Target, a SnoaL-like domain-containing protein from Pseudomonadota: MSDAVTDYDHLLRSNLNRVFNERDPAKREAAIAELFVETPVMFEPTDIVQGRDAISQVAGQLLQKFGADFAFVPIATAVGHHGLARLAWQAGPRGGPVAVTGADVAEIVDGRIARLWVLLDPPT

Starting nanobody (VHH), numbered sequentially along the chain: EVQLVESGGGLVQPGGSLRLSCAASGFTFSKYEMSWVRQAPGKGLEWIGRIWLGGYVNYNPSLKSLVTISRDNSKNTLYLQMNSLRAEDTATYYCAKIAGQTLSVNDFAGIDYWGQGTTVTVSS

The two are predicted to dock like this:
């Protein structure tokens, strides 16, 4: 699939909204099947998460852990080319303080996320 | 060198309140997330909560109604307010420093330094 077909901003925003902000496991798992390759890998600062099922479990556990209003919000348009894309985001309770900022960096294969790095910004 | 020194523990009657303090030195306190953890006699570690740089606090859901975590960056001090104390709240309470921001389901991820602990005994 050529870069002319891949909308990197739509793909990475869909990942935030339909996977990492989605509290219904059935909807989240359906989104993962649409947005990710069959054997994806997610790299977090302290852990490596392998497979669609593991990514779904981590996303749900993070939302449960951080509270009912916790959400990831894009703060810029994604930038991408040649199968690599980056989306900056912030996270925290809706209407409350920003708890953390960071970026998702993704390797895209045939229009789907193959590898995802979750990068947290250092404190300011 | 990093030092975390807890204080404010002691004997308290059931139903009482207690405020624990953690004095931090050897690092730029305002740049790091902090956590409270406790260990009842003969039990494993129980995570209490984590305060993020933006002031947001994650709590252990089973303790959320009993505790409040706050910090005063001008005094390099972390606080744990405990109310309506019960015998099962008897424990050694530890202050912990988190090395850098992390988004992990592991409550203890990123902790690099621990205080010596302060003991709270709830006894009639």
């Amino acid at each position: 699939m050529s870069d002319a077909v891949t909308d990197y901003d739509h793909l990475l925003r869909s990942n935030l909204n339909r996977v990492f902000n989605e509290r219904d496991p059935a909807k989240r798992e359906a989104a993962i099947a649409e947005l990710f390759v069959e054997t994806p890998v997610m790299f977090e600062p302290t852990d490596i998460v392998q497979g669609r099922d593991a990514i779904s479990q981590v996303a749900g556990q993070l939302l449960q852990k951080f509270g009912a209003d916790f959400a990831f919000v894009p703060i810029a348009t994604a930038v991408g080319h040649h199968g690599l894309a980056r989306l900056a985001w912030q996270a925290g309770p809706r209407g409350g303080p920003v708890a953390v900022t960071g970026a998702d960096v993704a390797e895209i294969v045939d229009g789907r996320i193959a590898r995802l790095w979750v990068l947290l910004d250092p404190p300011t | 060198e990093v030092q975390l020194v807890e204080s404010g523990g002691g004997l308290v009657q059931p139903g009482g309140s207690l405020r624990l303090s953690c004095a931090a030195s050897g690092f730029t306190f305002s740049k790091y997330e902090m956590s409270w953890v406790r260990q009842a006699p003969g039990k494993g570690l129980e995570w209490i909560g984590r305060i993020w740089l933006g002031g947001y606090v994650n709590y252990n859901p089973s303790l959320k109604s009993l505790v409040t975590i706050s910090r005063d960056n001008s005094k390099n001090t972390l606080y744990l307010q405990m109310n309506s104390l019960r015998a099962e709240d008897t424990a050694t309470y530890y202050c912990a420093k988190i090395a850098g921001q992390t988004l992990s389901v592991n409550d203890f991820a990123g902790i690099d330094y621990w205080g010596q602990g302060t003991t709270v005994t709830v006894s009639s």

All structures and binding outcomes described here were computed by a model, and none was measured.

## L53Y

Substituting tyrosine for L53 in the binder's CDR2 left predicted binding essentially unchanged. Both side chains rested against target P123, so the aromatic ring apparently offered nothing that leucine did not already supply. The starting design remained the parent sequence.

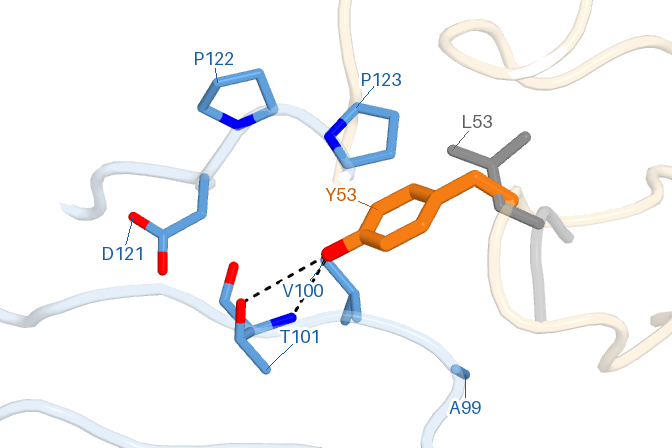
L53Y near target P122 and P123, with the old side chain in gray, the new one in orange and target residues in blue. Throughout, dashed lines are the polar contacts of just the one model drawn; a bond that most other predictions lack is treated as absent in the text.

## Y56M and L103H

This variant paired Y56M in CDR2 with L103H in CDR3 and underperformed in silico. Y56 had hydrogen-bonded to the backbone of target F66 and lain against F70, P93 and A99, while L103 sat among target F66, F72, W89 and L120. Neither replacement could be placed reliably. A polar histidine plausibly suited that hydrophobic cluster poorly, but its effect could not be separated from the loss of the tyrosine.

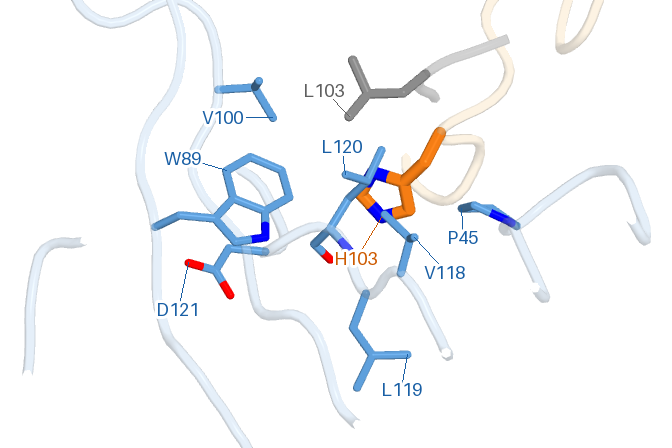
L103H, laid onto the parent's pose, with target W89, V100 and L120.

## S104R, V105S, D107I and A109I

Together, the CDR3 substitutions S104R, V105S, D107I and A109I were predicted to weaken binding. In the parent sequence, V105 leaned on target helix residues Q61 and L62, and binder D107 formed a salt bridge with target K65. Binder S104 and A109 only grazed the surface. The new pose was uncertain, but removing a negative charge and adding a positive one near K65 may have been costly.

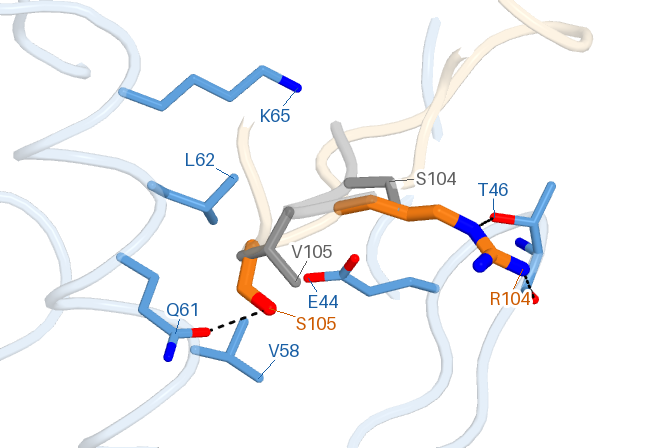
S104R and V105S beside target E44, Q61, L62 and K65.

## T102Y

T102Y in CDR3 came out about level with the parent sequence in the prediction and was not kept. The threonine had hydrogen-bonded to T46 in a target loop. The model gave no dependable placement for the tyrosine, so the contacts did not explain why the larger residue was tolerated.

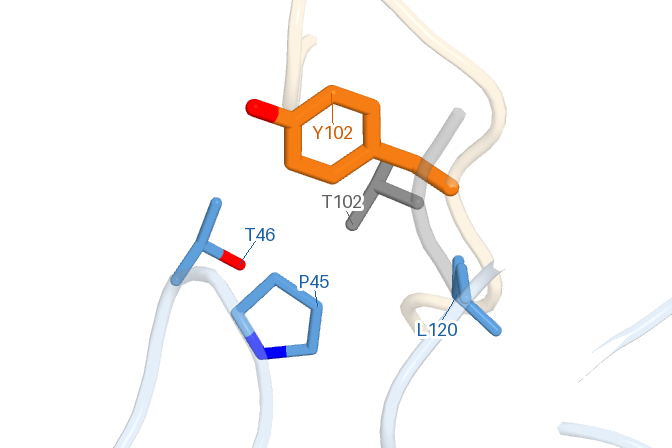
T102Y with target P45, T46 and L120.

## S104T

By the model, S104T made no real difference to binding. The CDR3 serine brushed target E44, T46, L62, K65 and F66, and threonine skimmed the same residues apart from E44. Its extra methyl group seemed to find nothing firm to rest on, and S104 stayed.

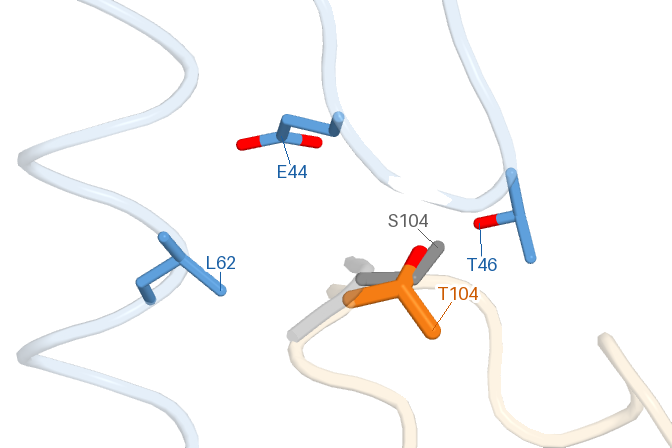
S104T near target E44, T46 and L62.

## W52F

The CDR2 substitution W52F was predicted to strengthen binding. Tryptophan had covered target F66, A99 and V100, and phenylalanine retained F66 and A99. Elsewhere, binder Y56 settled against target F66, and hydrogen bonds appeared from binder N58 to target K65 and from binder Q101 to the backbone of target D121. Binder L103 lost touch with target L120. The smaller ring may have let the surrounding loops seat better. W52F entered the parent sequence.

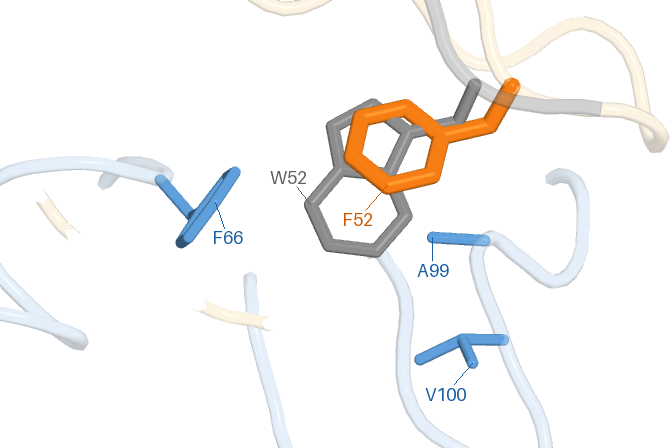
W52F against target F66, A99 and V100.

## V105I

V105I neither outperformed nor underperformed the new parent sequence in silico. Valine and isoleucine both lay along the target helix at Q61, L62 and K65, suggesting that this surface accepted either branched hydrophobic residue without rewarding the extra carbon. The parent was left as it was.

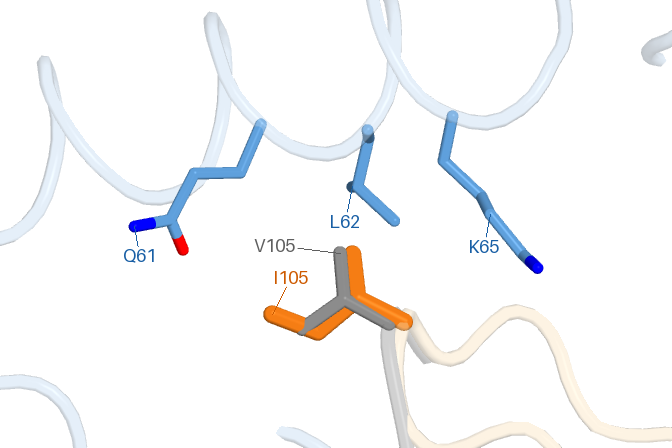
V105I alongside target Q61, L62 and K65.

## L103V

With L103V, the binder was less likely to bind, by the model. Leucine had reached target F66, F72, W89 and V100, whereas the valine variant had no well-defined pose. Valine is also hydrophobic but is shorter and branches nearer the backbone, so this cluster probably required leucine's reach or shape as well as its nonpolar character.

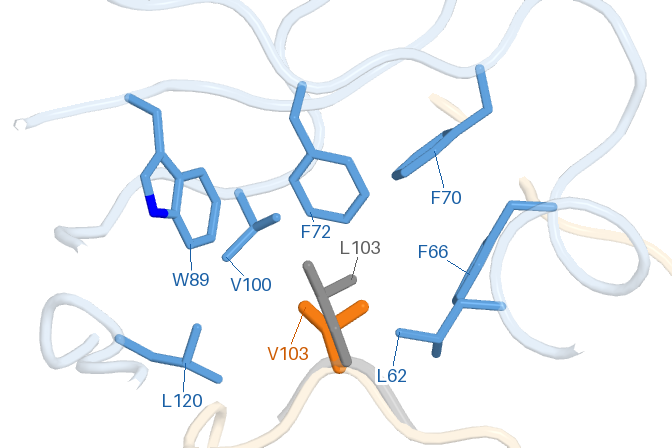
L103V among target F66, F70, F72, W89 and V100.

## F52L

F52L came out behind in the prediction. Leucine still touched target A99 but gave up target F66, and binder N58 exchanged its hydrogen bond to target K65 for simple packing. A likely reading is that position 52 needed an aromatic face to engage F66. F52 was retained.

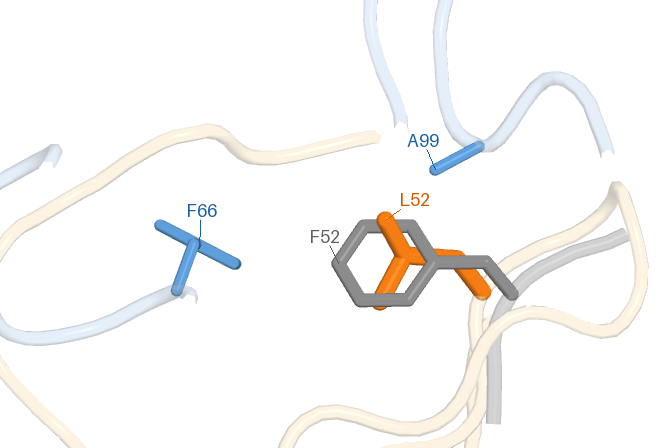
F52L with target F66 and A99.

## G100I

The variant carrying G100I in CDR3 outperformed the parent sequence in silico. Glycine had made no lasting contact, whereas isoleucine lay against target P45 and T46, and binder T102 now packed there too. The added nonpolar contact with this loop appeared to outweigh the loss of the hydrogen bond between binder Q101 and the backbone of target D121. G100I was carried forward with W52F.

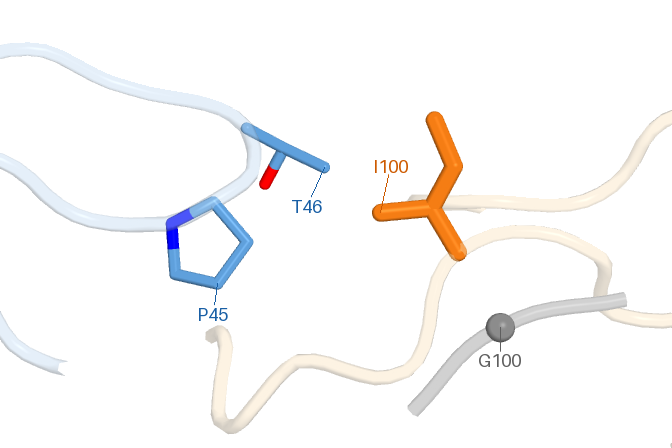
G100I beside target P45 and T46.

## E33S and Y56G

Combining E33S in CDR1 with Y56G was predicted to weaken binding greatly. E33 had only grazed target V100, but binder Y56 had hydrogen-bonded to the backbone of target F66 and covered P93, P97 and A99. The variant could not be positioned with confidence. Losing the entire ring seemed the likelier cause, although neither substitution was tested alone.

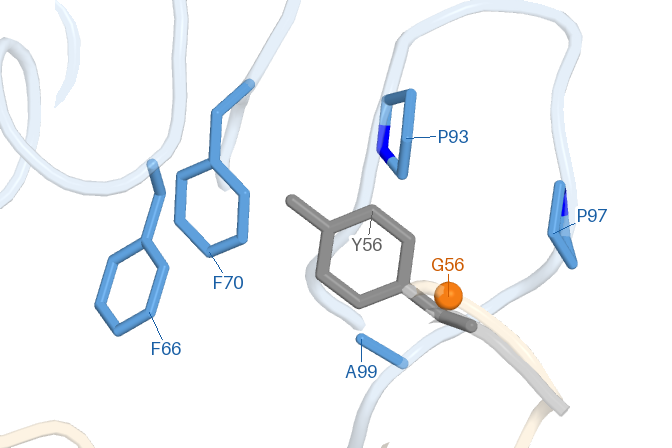
Y56G with target F66, F70, P93, P97 and A99.

## L53Y, A99R, Q101P and S104G

A variant with L53Y, A99R, Q101P and S104G fell behind the parent sequence in the prediction. Y53 and P101 preserved the contacts with target P123 and L120, respectively. Binder R99 found no steady partner, and G104 merely skimmed target K65. Binder L103 regained target L120, but binder T102 no longer packed against target P45 and T46. Proline restricts a backbone and glycine loosens it, so CDR3 may have shifted, though no single substitution could be blamed.

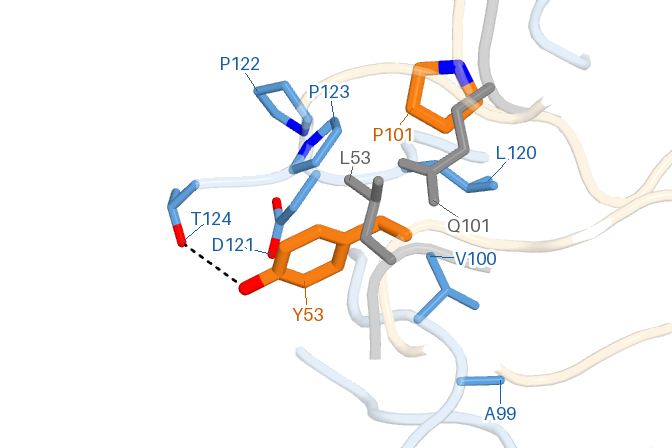
Q101P and L53Y near target V100, L120 and P123.

## Q101N

On its own, Q101N underperformed in silico. Asparagine kept glutamine's contact with target L120, and binder Y56 gained one with target F70. The side chain carried the same amide on a shorter stem, but the contacts did not account for the decline.

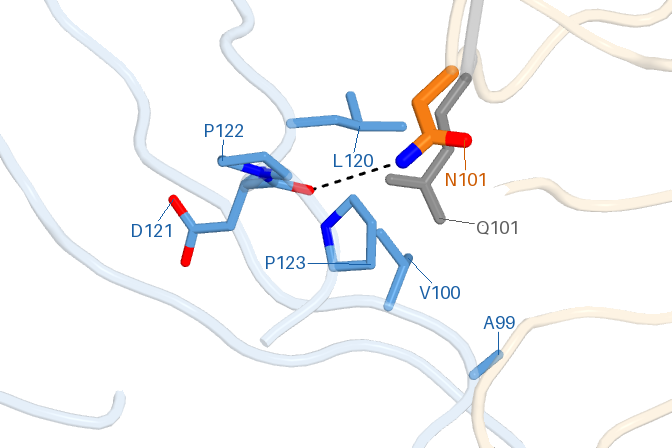
Q101N near target V100, L120 and D121.

## L53M, N58I, Q101W and L103G

The model rated a variant with L53M, N58I, Q101W and L103G far less likely to bind. In the parent sequence, L53 met target P123, and binder Q101 met target L120. Binder N58 hydrogen-bonded to the backbone of target K65 and touched F66, while binder L103 nestled among target F66, F70, F72 and V100. No reliable pose emerged. Glycine would leave that cluster unfilled and isoleucine cannot form a side-chain hydrogen bond, so both may have contributed.

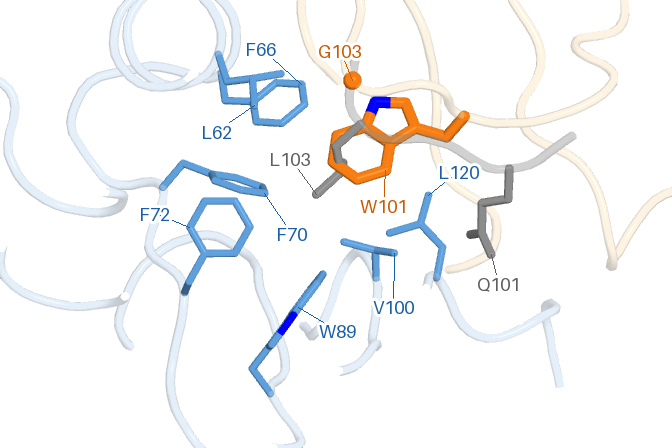
L103G and Q101W with target F66, F72, W89, V100 and L120.

## Y56F and V105I

Y56F and V105I together came out ahead in the prediction. Without the hydroxyl, F56 lost the hydrogen bond to the backbone of target F66. It packed against target F66 and F70 instead, keeping P93 and A99 but leaving P97. Binder I105 reached target K65 as well as Q61 and L62. Since V105I had been neutral in an earlier parent, a better nonpolar fit at 56 was the more plausible explanation, although Y56F was never isolated. Both joined the parent sequence.

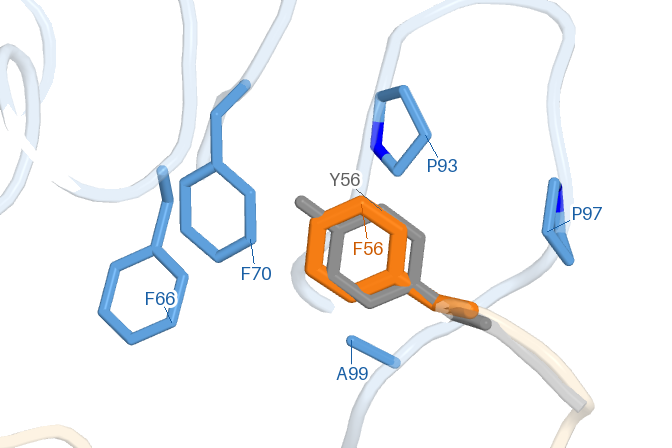
Y56F among target F66, F70, P93, P97 and A99.

## F52L in the updated parent

Made again, now alongside F56, I100 and I105, F52L was predicted to weaken binding sharply. Phenylalanine had spanned target F66, A99 and V100, while leucine held only A99. Binder Q101 also lost contact with target V100. This supported the inference that the patch called for a flat aromatic ring.

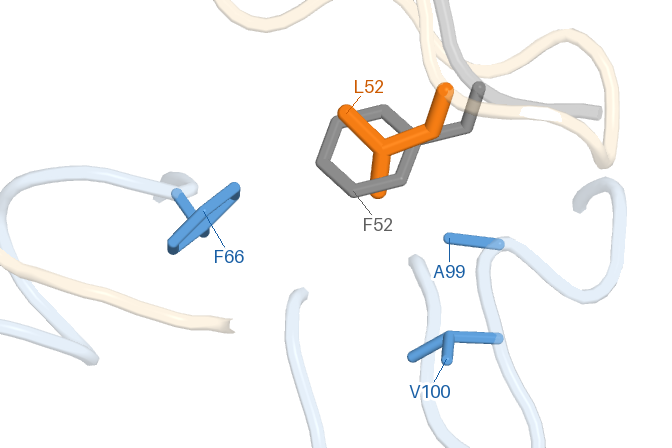
F52L beside target F66, A99 and V100.

## E33I, G55A, I98N and Q101N

The combination of E33I, G55A, I98N and Q101N was more likely to bind than the parent sequence, by the model. Binder positions 33 and 55 lost their faint contacts with target V100 and P97, and position 98 had no steady contact before or after. Q101 had packed against target V100 and L120, whereas asparagine only brushed target P45 and L120.

Around target K65, the binder's framework residue W47 gained a packing contact, N58 lost a hydrogen bond, and R50 brought a like charge close. These mixed changes did not explain the gain. Because Q101N alone had underperformed earlier, the benefit may have come from the other substitutions or from the altered context. All four were carried forward.

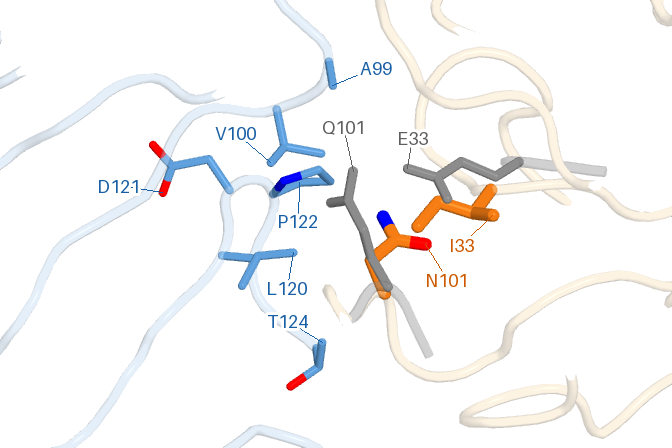
Q101N and E33I near target A99, V100 and L120.

## T102Y in the updated parent

When repeated on this parent sequence, T102Y underperformed by a wide margin in silico. Threonine had rested on target P45 and T46, but tyrosine kept only T46. Binder I100 lost its hold on that loop, and binder L103 lost target W89. The substitution had been neutral when position 100 was glycine, so the bulky ring may have become disruptive only once CDR3 fitted closely against the loop. T102 was retained.

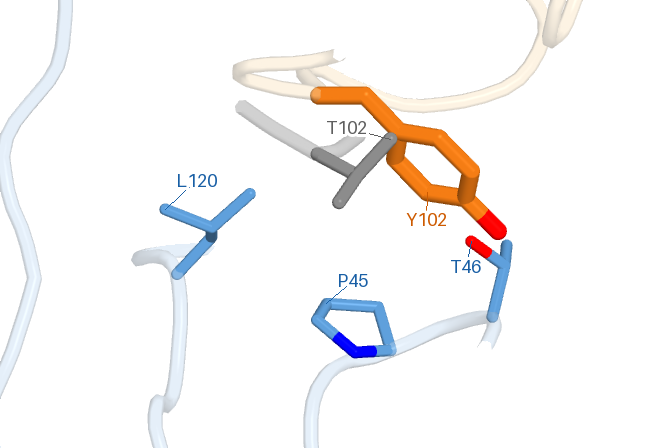
T102Y beside target P45, T46 and L120.

## Final design

The best design carried E33I, W52F, G55A, Y56F, I98N, G100I, Q101N and V105I, and it came out far ahead of the starting nanobody in the prediction, with a confidently modelled interface.

Final sequence: EVQLVESGGGLVQPGGSLRLSCAASGFTFSKYIMSWVRQAPGKGLEWIGRIFLGAFVNYNPSLKSLVTISRDNSKNTLYLQMNSLRAEDTATYYCAKNAINTLSINDFAGIDYWGQGTTVTVSS

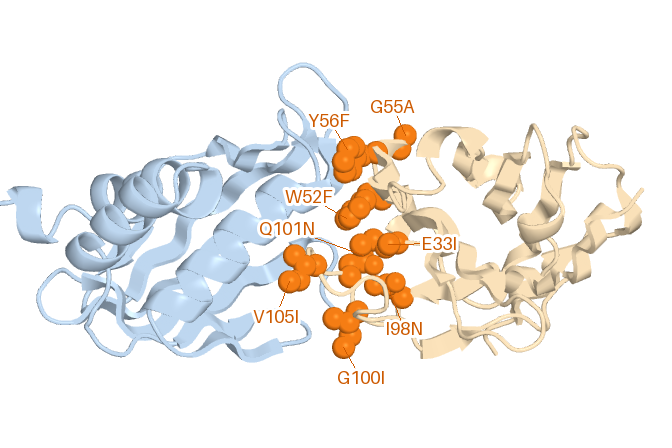
The final complex, with the target in pale blue, the binder in pale orange and side chains that differ from the start as orange spheres.

## What the predictions favored

The predictions favored a binder that covered the target's hydrophobic surface around F66. Leucine at binder position 103 reached target F66, F70, F72, W89 and V100, and every variant that replaced it fell behind. Phenylalanine at 52 did better than either tryptophan or leucine. Position 56 appeared to need a ring against target F70, P93 and A99, but not a hydroxyl.

Around that core, the model preferred isoleucine at 100 with a compact threonine at 102, both against target P45 and T46. Valine or isoleucine at 105 suited the target helix. Binder N58 and D107 held target K65 through a hydrogen bond to its backbone and a salt bridge, though neither was tested alone. Binder positions 53 and 104 tolerated tyrosine and threonine, respectively, without benefit, and the best choice at 101 remained unclear.

The predictions argued against shortening L103, removing the ring at 52, and placing a bulky residue at 102 beside I100. Less directly, variants with several substitutions also argued against a polar residue at 103, a nonaromatic one at 56, and stripping away the polar partners of target K65.